Edits to a nanobody designed against a MaoC-like domain-containing protein

The target was a MaoC-like domain-containing protein from Actinomycetes: MTTSPRSQAASAPPPGPVVLDVTPDLVARWADVVDDHNPLHLDPQFAAGTPFGAPIAHGSLVFALACDAAQAAGAGDGTLAVRFTAPVPVGSRLVVGTGPDGAPDVRCGADQPVRVTLTRRSTS

The starting nanobody, numbered sequentially along its chain, was: QVQLQESGGGLVQAGGSLRLSCAASGNLDDIDEVGWYRQAPGKEREFVAAIMYLGNTYYADSVKGRFTISRDNAKNTVYLQMNSLKPEDTAVYYCASEFGSYWGQGTQVTVSS

The two are predicted to dock like this:
Amino acid sequence: MTTSPRSQAASAPPPGPVVLDVTPDLVARWADVVDDHNPLHLDPQFAAGTPFGAPIAHGSLVFALACDAAQAAGAGDGTLAVRFTAPVPVGSRLVVGTGPDGAPDVRCGADQPVRVTLTRRSTS
Amino acid sequence: QVQLQESGGGLVQAGGSLRLSCAASGNLDDIDEVGWYRQAPGKEREFVAAIMYLGNTYYADSVKGRFTISRDNAKNTVYLQMNSLKPEDTAVYYCASEFGSYWGQGTQVTVSS
């Protein structure tokens, strides 16, 4: 008796949310790419003296992740606006899905650290 | 593009108050997270306070209860109200956006005993 769903390839399900770990190594590599080595992002001792308790991701990294998600969802020619509503601590896990209007929906644990607005091209 | 300019620094006696302003040139709708940092001579730069797009605020322990960060989107400006100032608050104060990716030029605060 065999129960295999191998025949369902023609009606593939929609893409699921993307999961990304915001590791210290990822943030360190991003700091080199954008030439931004602020200790708030990189130095655990500095960050422990802040209310964040740990280093936090660059805003530009979070923005880049939202852009990647929008492109993967077929909205890469639109305009994204990212509004920071909470910090993203290094060591966090981001879950990036799609909201009801097609914009990326970025979550970090119980929080939504960013509000993302997508404006699609209307002409051209 | 965002350019940040601090103002409101000066000399004040211990126990006094100052209000710092951080004005962004350009459209007010482009101000997201704004933080205040300070650096005293011979010391490392330290975090003071931050305010998020929706108004959530964060404070260093050393300033909690004495400093208040706020934003006025109509004036394209973020404020740091500093009360009960101590000589230890003497520093150059910087505003920054995107968690320290863009910085103003700084304003001096000197608290005399």
């Amino acid at each position: 008796m065999t129960t295999s769903p191998r025949s369902q390839a023609a009606s593939a399900p929609p893409p699921g949310p993307v999961v990304l770990d915001v590791t210290p190594d990822l943030v360190a590599r991003w700091a080199d790419v954008v030439d931004d080595h602020n200790p708030l992002h990189l130095d655990p001792q500095f960050a422990a003296g802040t209310p964040f308790g740990a280093p936090i991701a660059h805003g530009s990294l979070v923005f880049a992740l939202a852009c990647d998600a929008a492109q993967a969802a077929g909205a890469g020619d639109g305009t994204l606006a990212v509004r920071f509503t909470a910090p993203v601590p290094v060591g966090s896990r981001l879950v990036v899905g799609t909201g009801p209007d097609g914009a990326p929906d970025v979550r970090c644990g119980a929080d939504q650290p960013v509000r993302v607005t997508l404006t699609r091209r209307s002409t051209s | 593009q965002v350019q940040l300019q601090e103002s409101g620094g000066g000399l004040v006696q211990a126990g006094g108050s100052l209000r710092l302003s951080c004005a962004a040139s350009g459209n007010l709708d482009d101000i997201d997270e704004v933080g205040w940092y300070r650096q005293a001579p011979g010391k490392e730069r330290e975090f003071v306070a931050a305010i998020m797009y929706l108004g959530n605020t964060y404070y260093a322990d050393s300033v909690k209860g004495r400093f208040t960060i706020s934003r006025d989107n109509a004036k394209n400006t973020v404020y740091l109200q500093m009360n009960s100032l101590k000589p230890e608050d003497t520093a150059v104060y910087y505003c920054a956006s995107e968690f320290g990716s863009y910085w103003g030029q700084g304003t001096q605060v000197t608290v005399s005993s």

Every structure and every effect on binding described here was computed by a predictive model, not measured.

Round 1 made the edit Y58F in CDR2, where the tyrosine packed against target loop residues P51, F52 and P87. The variant scored below the parent sequence, the best design so far, and could not be placed reliably on the target. Phenylalanine lacks only the hydroxyl, so that group may have mattered, although the contacts did not show why.

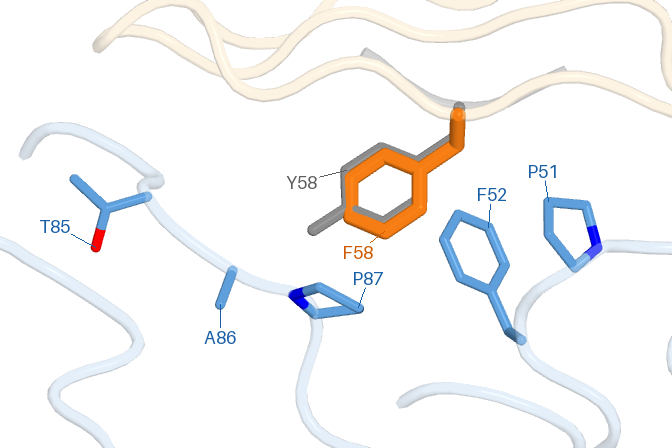
Y58F beside target P51, F52 and P87, with the old side chain gray, the new one orange and target residues blue. Here and below, any dashes link polar atoms that lie close in one sampled model; the text goes by what most predictions agree on, which may be fewer bonds.

Round 2 combined Y58F with M52F, also in CDR2, whose methionine lay against target F84, T85 and A86. The result was a predicted loss, with an uncertain binding position. Since Y58F had been unfavorable alone, the effect of the rigid ring at position 52 could not be separated.

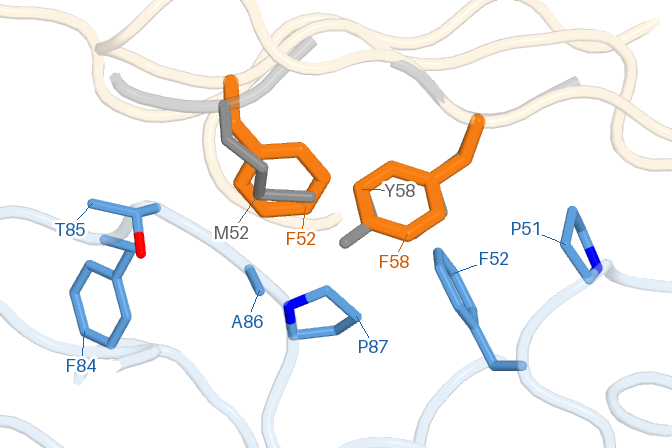
M52F and Y58F with target P51, F52 and F84 to P87.

Round 3 changed the same methionine alone, as M52V. This scored below the parent sequence and gave no dependable complex. A long, flexible side chain may have followed the target's F84 to A86 stretch better than a short, branched one.

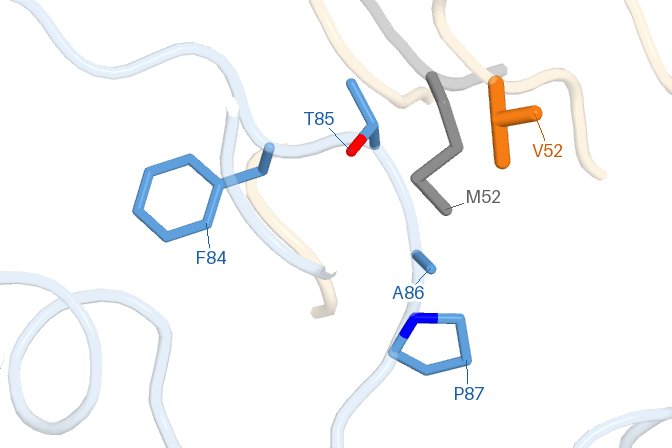
M52V next to target F84, T85, A86 and P87.

Round 4 paired Y58F with F99V in CDR3. Binder F99 packed against target I56, F84 and P87, and its backbone hydrogen-bonded to target H41. A large predicted loss followed, and the placement was unresolved. The drop exceeded that of Y58F alone, suggesting that valine was too small to fill this hydrophobic site.

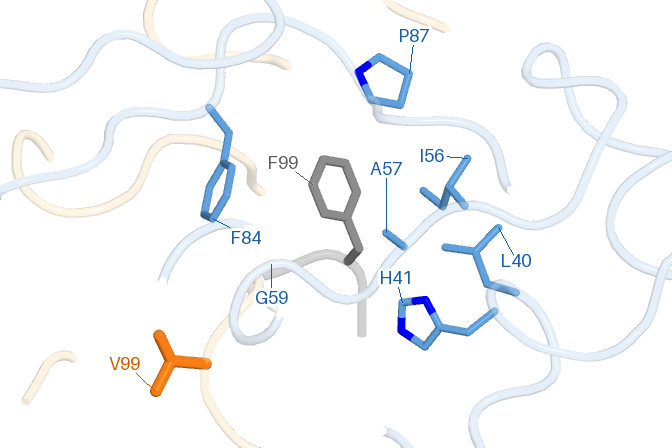
F99V laid onto the parent's pose, near target H41, I56, F84 and P87.

Round 5 tested Y53I in CDR2. The tyrosine rested against target R83 and formed a backbone-to-backbone hydrogen bond with F84, in the same target strand. The variant scored far below the parent sequence, with no trustworthy pose. Isoleucine can make the same backbone bond, so the likelier cause was removal of the ring, whose flat face suits an arginine.

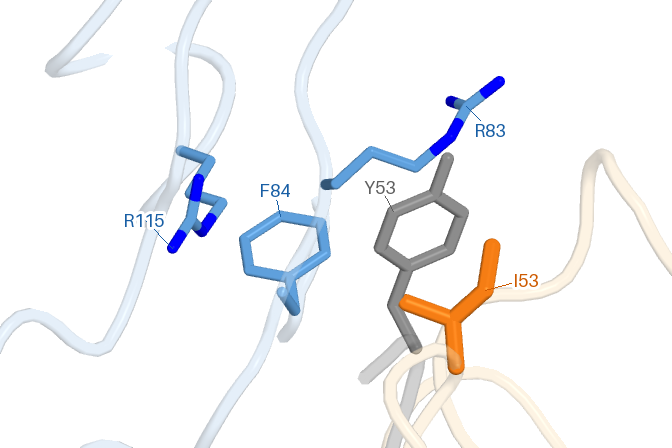
Y53I with target R83, F84 and R115.

Round 6 introduced Y58R, at the contact with target P51, F52 and P87, and E98D, which shortened a CDR3 side chain lying on target F84. The pair brought a large predicted loss and left the binding mode undefined. A charged arginine plausibly suited the nonpolar patch poorly, but neither edit was isolated.

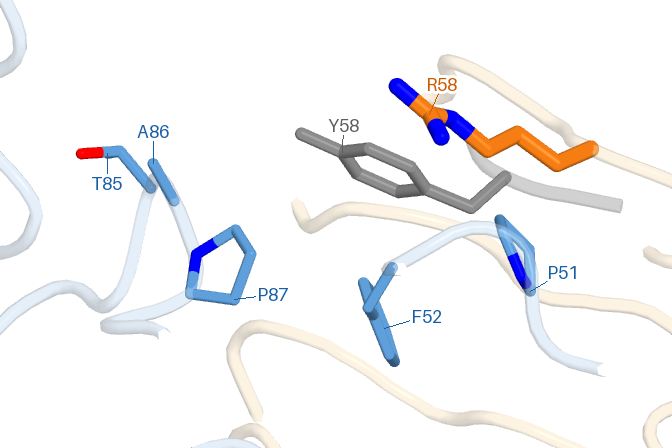
Y58R facing target P51, F52 and P87.

Round 7 made L54N in CDR2, where leucine touched target T85 and R115. This was a predicted gain, and the variant became the parent sequence. N54 kept the contact with T85 but no longer packed against R115. A polar amide may have suited these polar neighbors better than leucine, though no new hydrogen bond appeared to explain the gain.

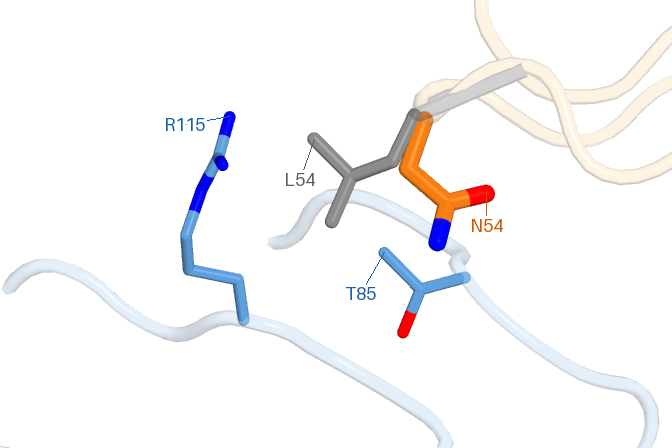
L54N beside target T85 and R115.

Round 8 repeated Y53I on the new parent sequence, again replacing the ring that lay on target R83. It scored far below that parent and could not be positioned with confidence. The preference for tyrosine thus held with either leucine or asparagine next door.

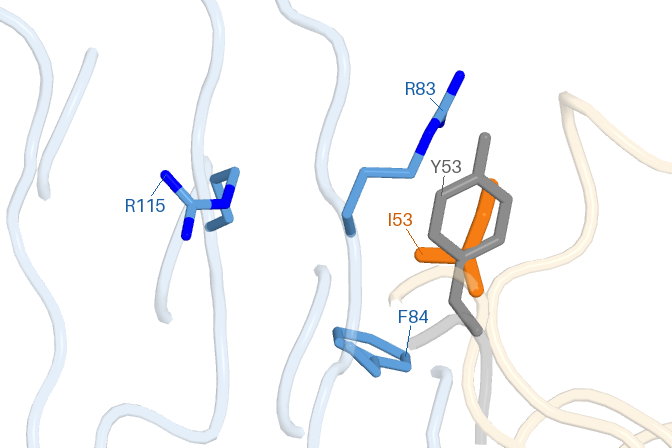
Y53I near target R83, F84 and R115.

Round 9 combined Y53W, N54V, E98D and S101D. The first three old residues touched target R83 and F84, T85, and F84, respectively, while S101 in CDR3 only grazed target D36 and S60. The predicted loss was large, and no reliable complex emerged. Tryptophan's bulk or an added acid near target D36 could have contributed, but the edits could not be judged separately.

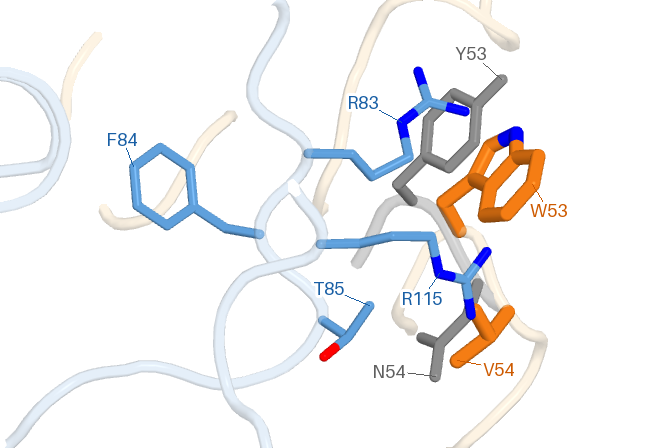
Y53W and N54V with target R83, F84, T85 and R115.

Round 10 applied only N54V and E98D, at the contacts with target T85 and F84. This variant also scored far below the parent sequence, its placement uncertain. The pair was therefore enough for a large drop without Y53W or S101D. Valine returned a nonpolar group to position 54, which would fit a preference for polarity there, although E98D remained a possible cause.

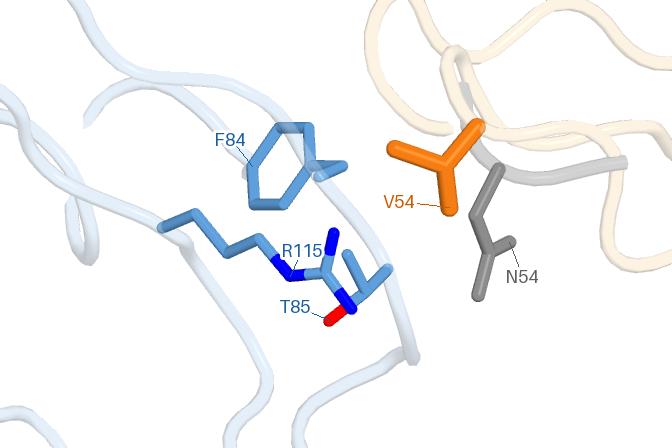
N54V next to target F84, T85 and R115.

Round 11 made D30N, E98T, F99E and S101A. D30 in CDR1 formed a salt bridge and a backbone hydrogen bond with target R83. Binder E98 lay on target F84, F99 occupied the site at target I56, F84 and P87, and S101 brushed the target surface. Together the edits gave a large predicted loss and no credible pose. Neutralizing a partner of R83 and placing a charge in the hydrophobic site were both plausible causes.

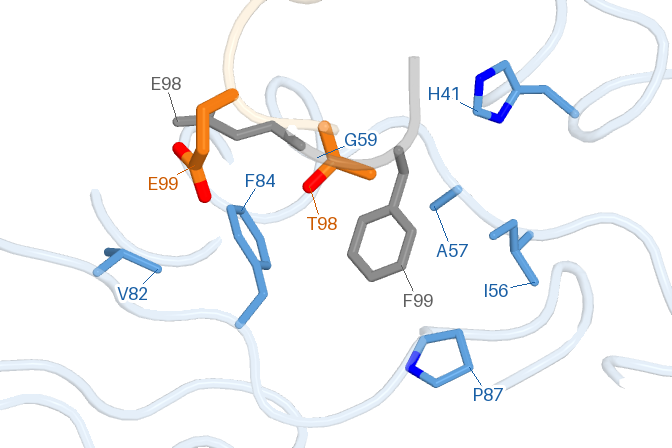
F99E and E98T laid onto the parent's pose, near target H41, I56, F84 and P87.

Round 12 introduced D30E, D32N, N56R and G100N. Binder D30 paired with target R83, and D32 in CDR1 packed against target R83 and F84 while hydrogen-bonding to the F84 backbone. N56 in CDR2 and G100 in CDR3 made only marginal contact with target T85 and D36, respectively. The variant scored far above the parent sequence and replaced it.

E30 kept the salt bridge to target R83, though not the backbone bond. N32 retained its packing and hydrogen-bonded to the backbone of both target V82 and F84, a role that suits an amide because it can donate as well as accept. R56 formed a salt bridge with target D111, and N100 packed against and hydrogen-bonded to target N38. The unedited Y53 also gained a hydrogen bond to R83. The wider polar network probably accounted for the gain, but no single edit could be credited.

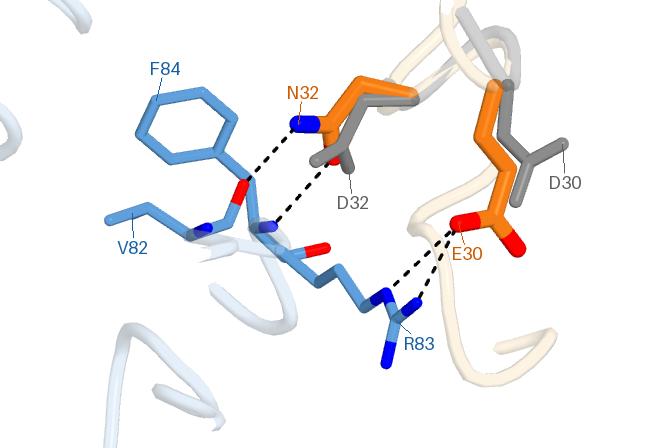
D32N and D30E along target V82, R83 and F84.

Round 13 combined E98D, at the contact with target F84, and S101A, at the fringe near target D36. The outcome was a predicted gain, and both edits entered the parent sequence. Their own contacts were essentially unchanged, but binder D29 gained a salt bridge with target R83 and binder E33 packed against target F84, suggesting a small resettling of the interface. Aspartate at position 98 was evidently tolerated here, which pointed toward its companion edits in rounds 6, 9 and 10, although the background had since changed.

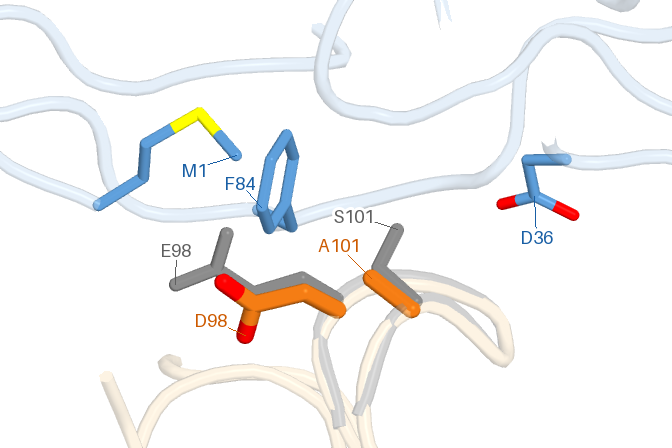
E98D and S101A with target D36 and F84.

Round 14 made Y53M, Y58L, Y59E and D98I. Binder Y53 now lay against target R83 and R115, Y58 covered target P51, F52 and P87, Y59 in CDR2 skimmed P51, and D98 touched target F84. The variant fell far below the parent sequence and had no well-defined pose. Removing the rings at positions 53 and 58 was a likely cause, in line with earlier rounds, though the other edits may have contributed.

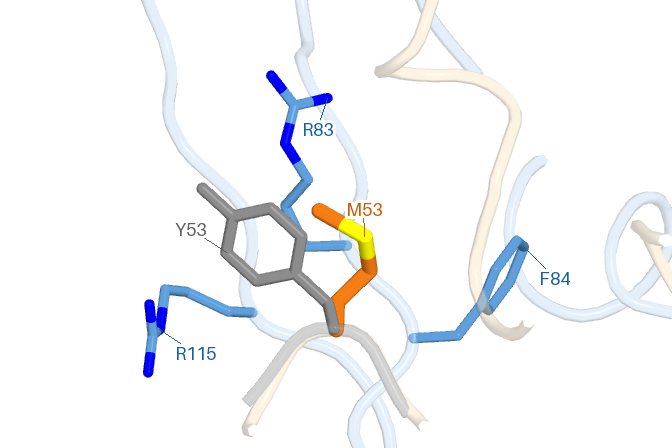
Y53M laid onto the parent's pose, beside target R83, F84 and R115.

Round 15 tested E33G in CDR1, where the glutamate packed against target F84. This single edit produced a large predicted loss, and the nanobody could not be docked convincingly. Glycine removed the side chain that touched F84 and may also have loosened the loop carrying the neighboring N32.

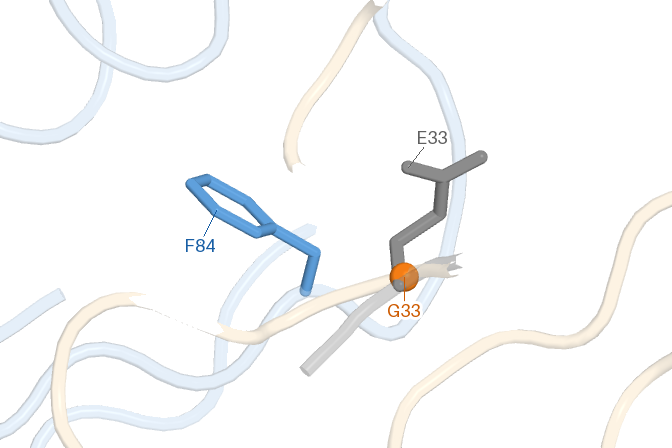
E33G laid onto the parent's pose, next to target F84.

Round 16 made N100Y. The asparagine packed against target N38 and L40, with a backbone hydrogen bond to N38. The variant scored far below the parent sequence. Y100 held no consistent contact with the target, and the interface rearranged. Binder D29 lost its salt bridge to target R83, D98 left target F84, and F99 lost its backbone bond to target H41. New hydrogen bonds from binder Y37 to target N38 and from D98 to H41, along with F99 packing on target F63, did not compensate. The ring was probably too bulky for a position that had accommodated glycine and asparagine.

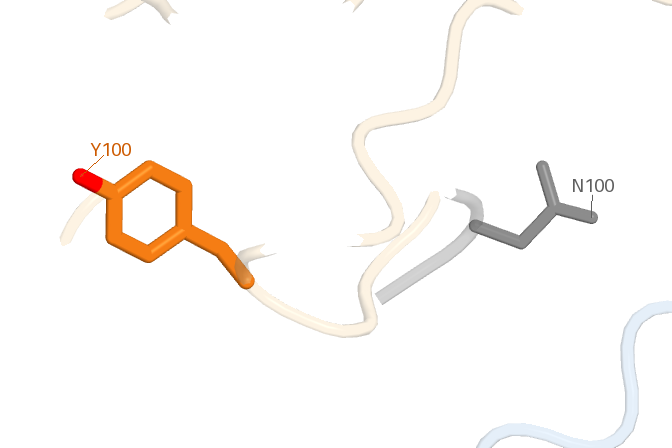
N100Y, with the parent binder laid onto the variant's pose.

Round 17 combined E33F, Y53K, Y58F and F99M. Binder E33 touched target F84, Y53 lay on target R83 and R115, Y58 met target P51, F52 and P87, and F99 packed against target I56, F84 and P87. The set gave a large predicted loss with no reliable placement. Lysine may have been repelled by the target arginines, but Y58F was already unfavorable alone and the other effects could not be disentangled.

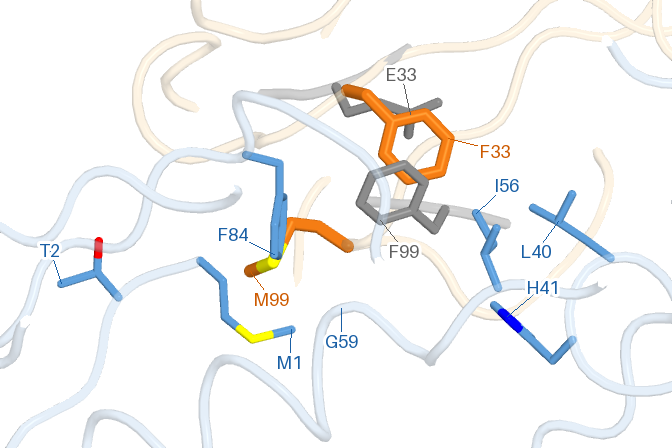
F99M and E33F laid onto the parent's pose, near target H41, I56 and F84.

The best design was the round 13 variant, carrying D30E, D32N, L54N, N56R, E98D, G100N and S101A. It scored far above the starting nanobody, and its interface was predicted with confidence.

Its sequence was: QVQLQESGGGLVQAGGSLRLSCAASGNLDEINEVGWYRQAPGKEREFVAAIMYNGRTYYADSVKGRFTISRDNAKNTVYLQMNSLKPEDTAVYYCASDFNAYWGQGTQVTVSS

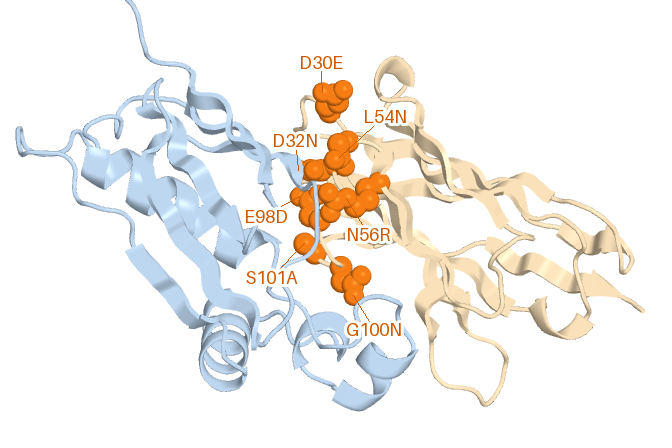
The final complex, with the target pale blue, the binder pale orange and the side chains that differ from the start as orange spheres.

Overall, the predictions favored a binder centered on the target's V82 to F84 strand. Target R83 was best met by acids at binder positions 29 and 30 and by the ring of Y53, while the strand's backbone bonded to Y53 and the amide of N32. Binder E33, M52, D98 and F99 surrounded target F84, with F99 also reaching target I56 and P87. Y58 and the unedited framework residue F47 covered target P51 and F52, and framework Y37 met target F46. At the edges, the preferred designs had asparagine at position 54 by target T85, arginine at 56 opposite target D111, and a compact asparagine at 100 by target N38.

The predictions disfavored replacing Y53, Y58 or F99, even with a change as modest as Y58F. They also argued against valine at position 52, glycine at 33 and a bulky ring at 100. The predicted gains came from leaving the aromatic contacts intact and adjusting the mostly polar residues around them.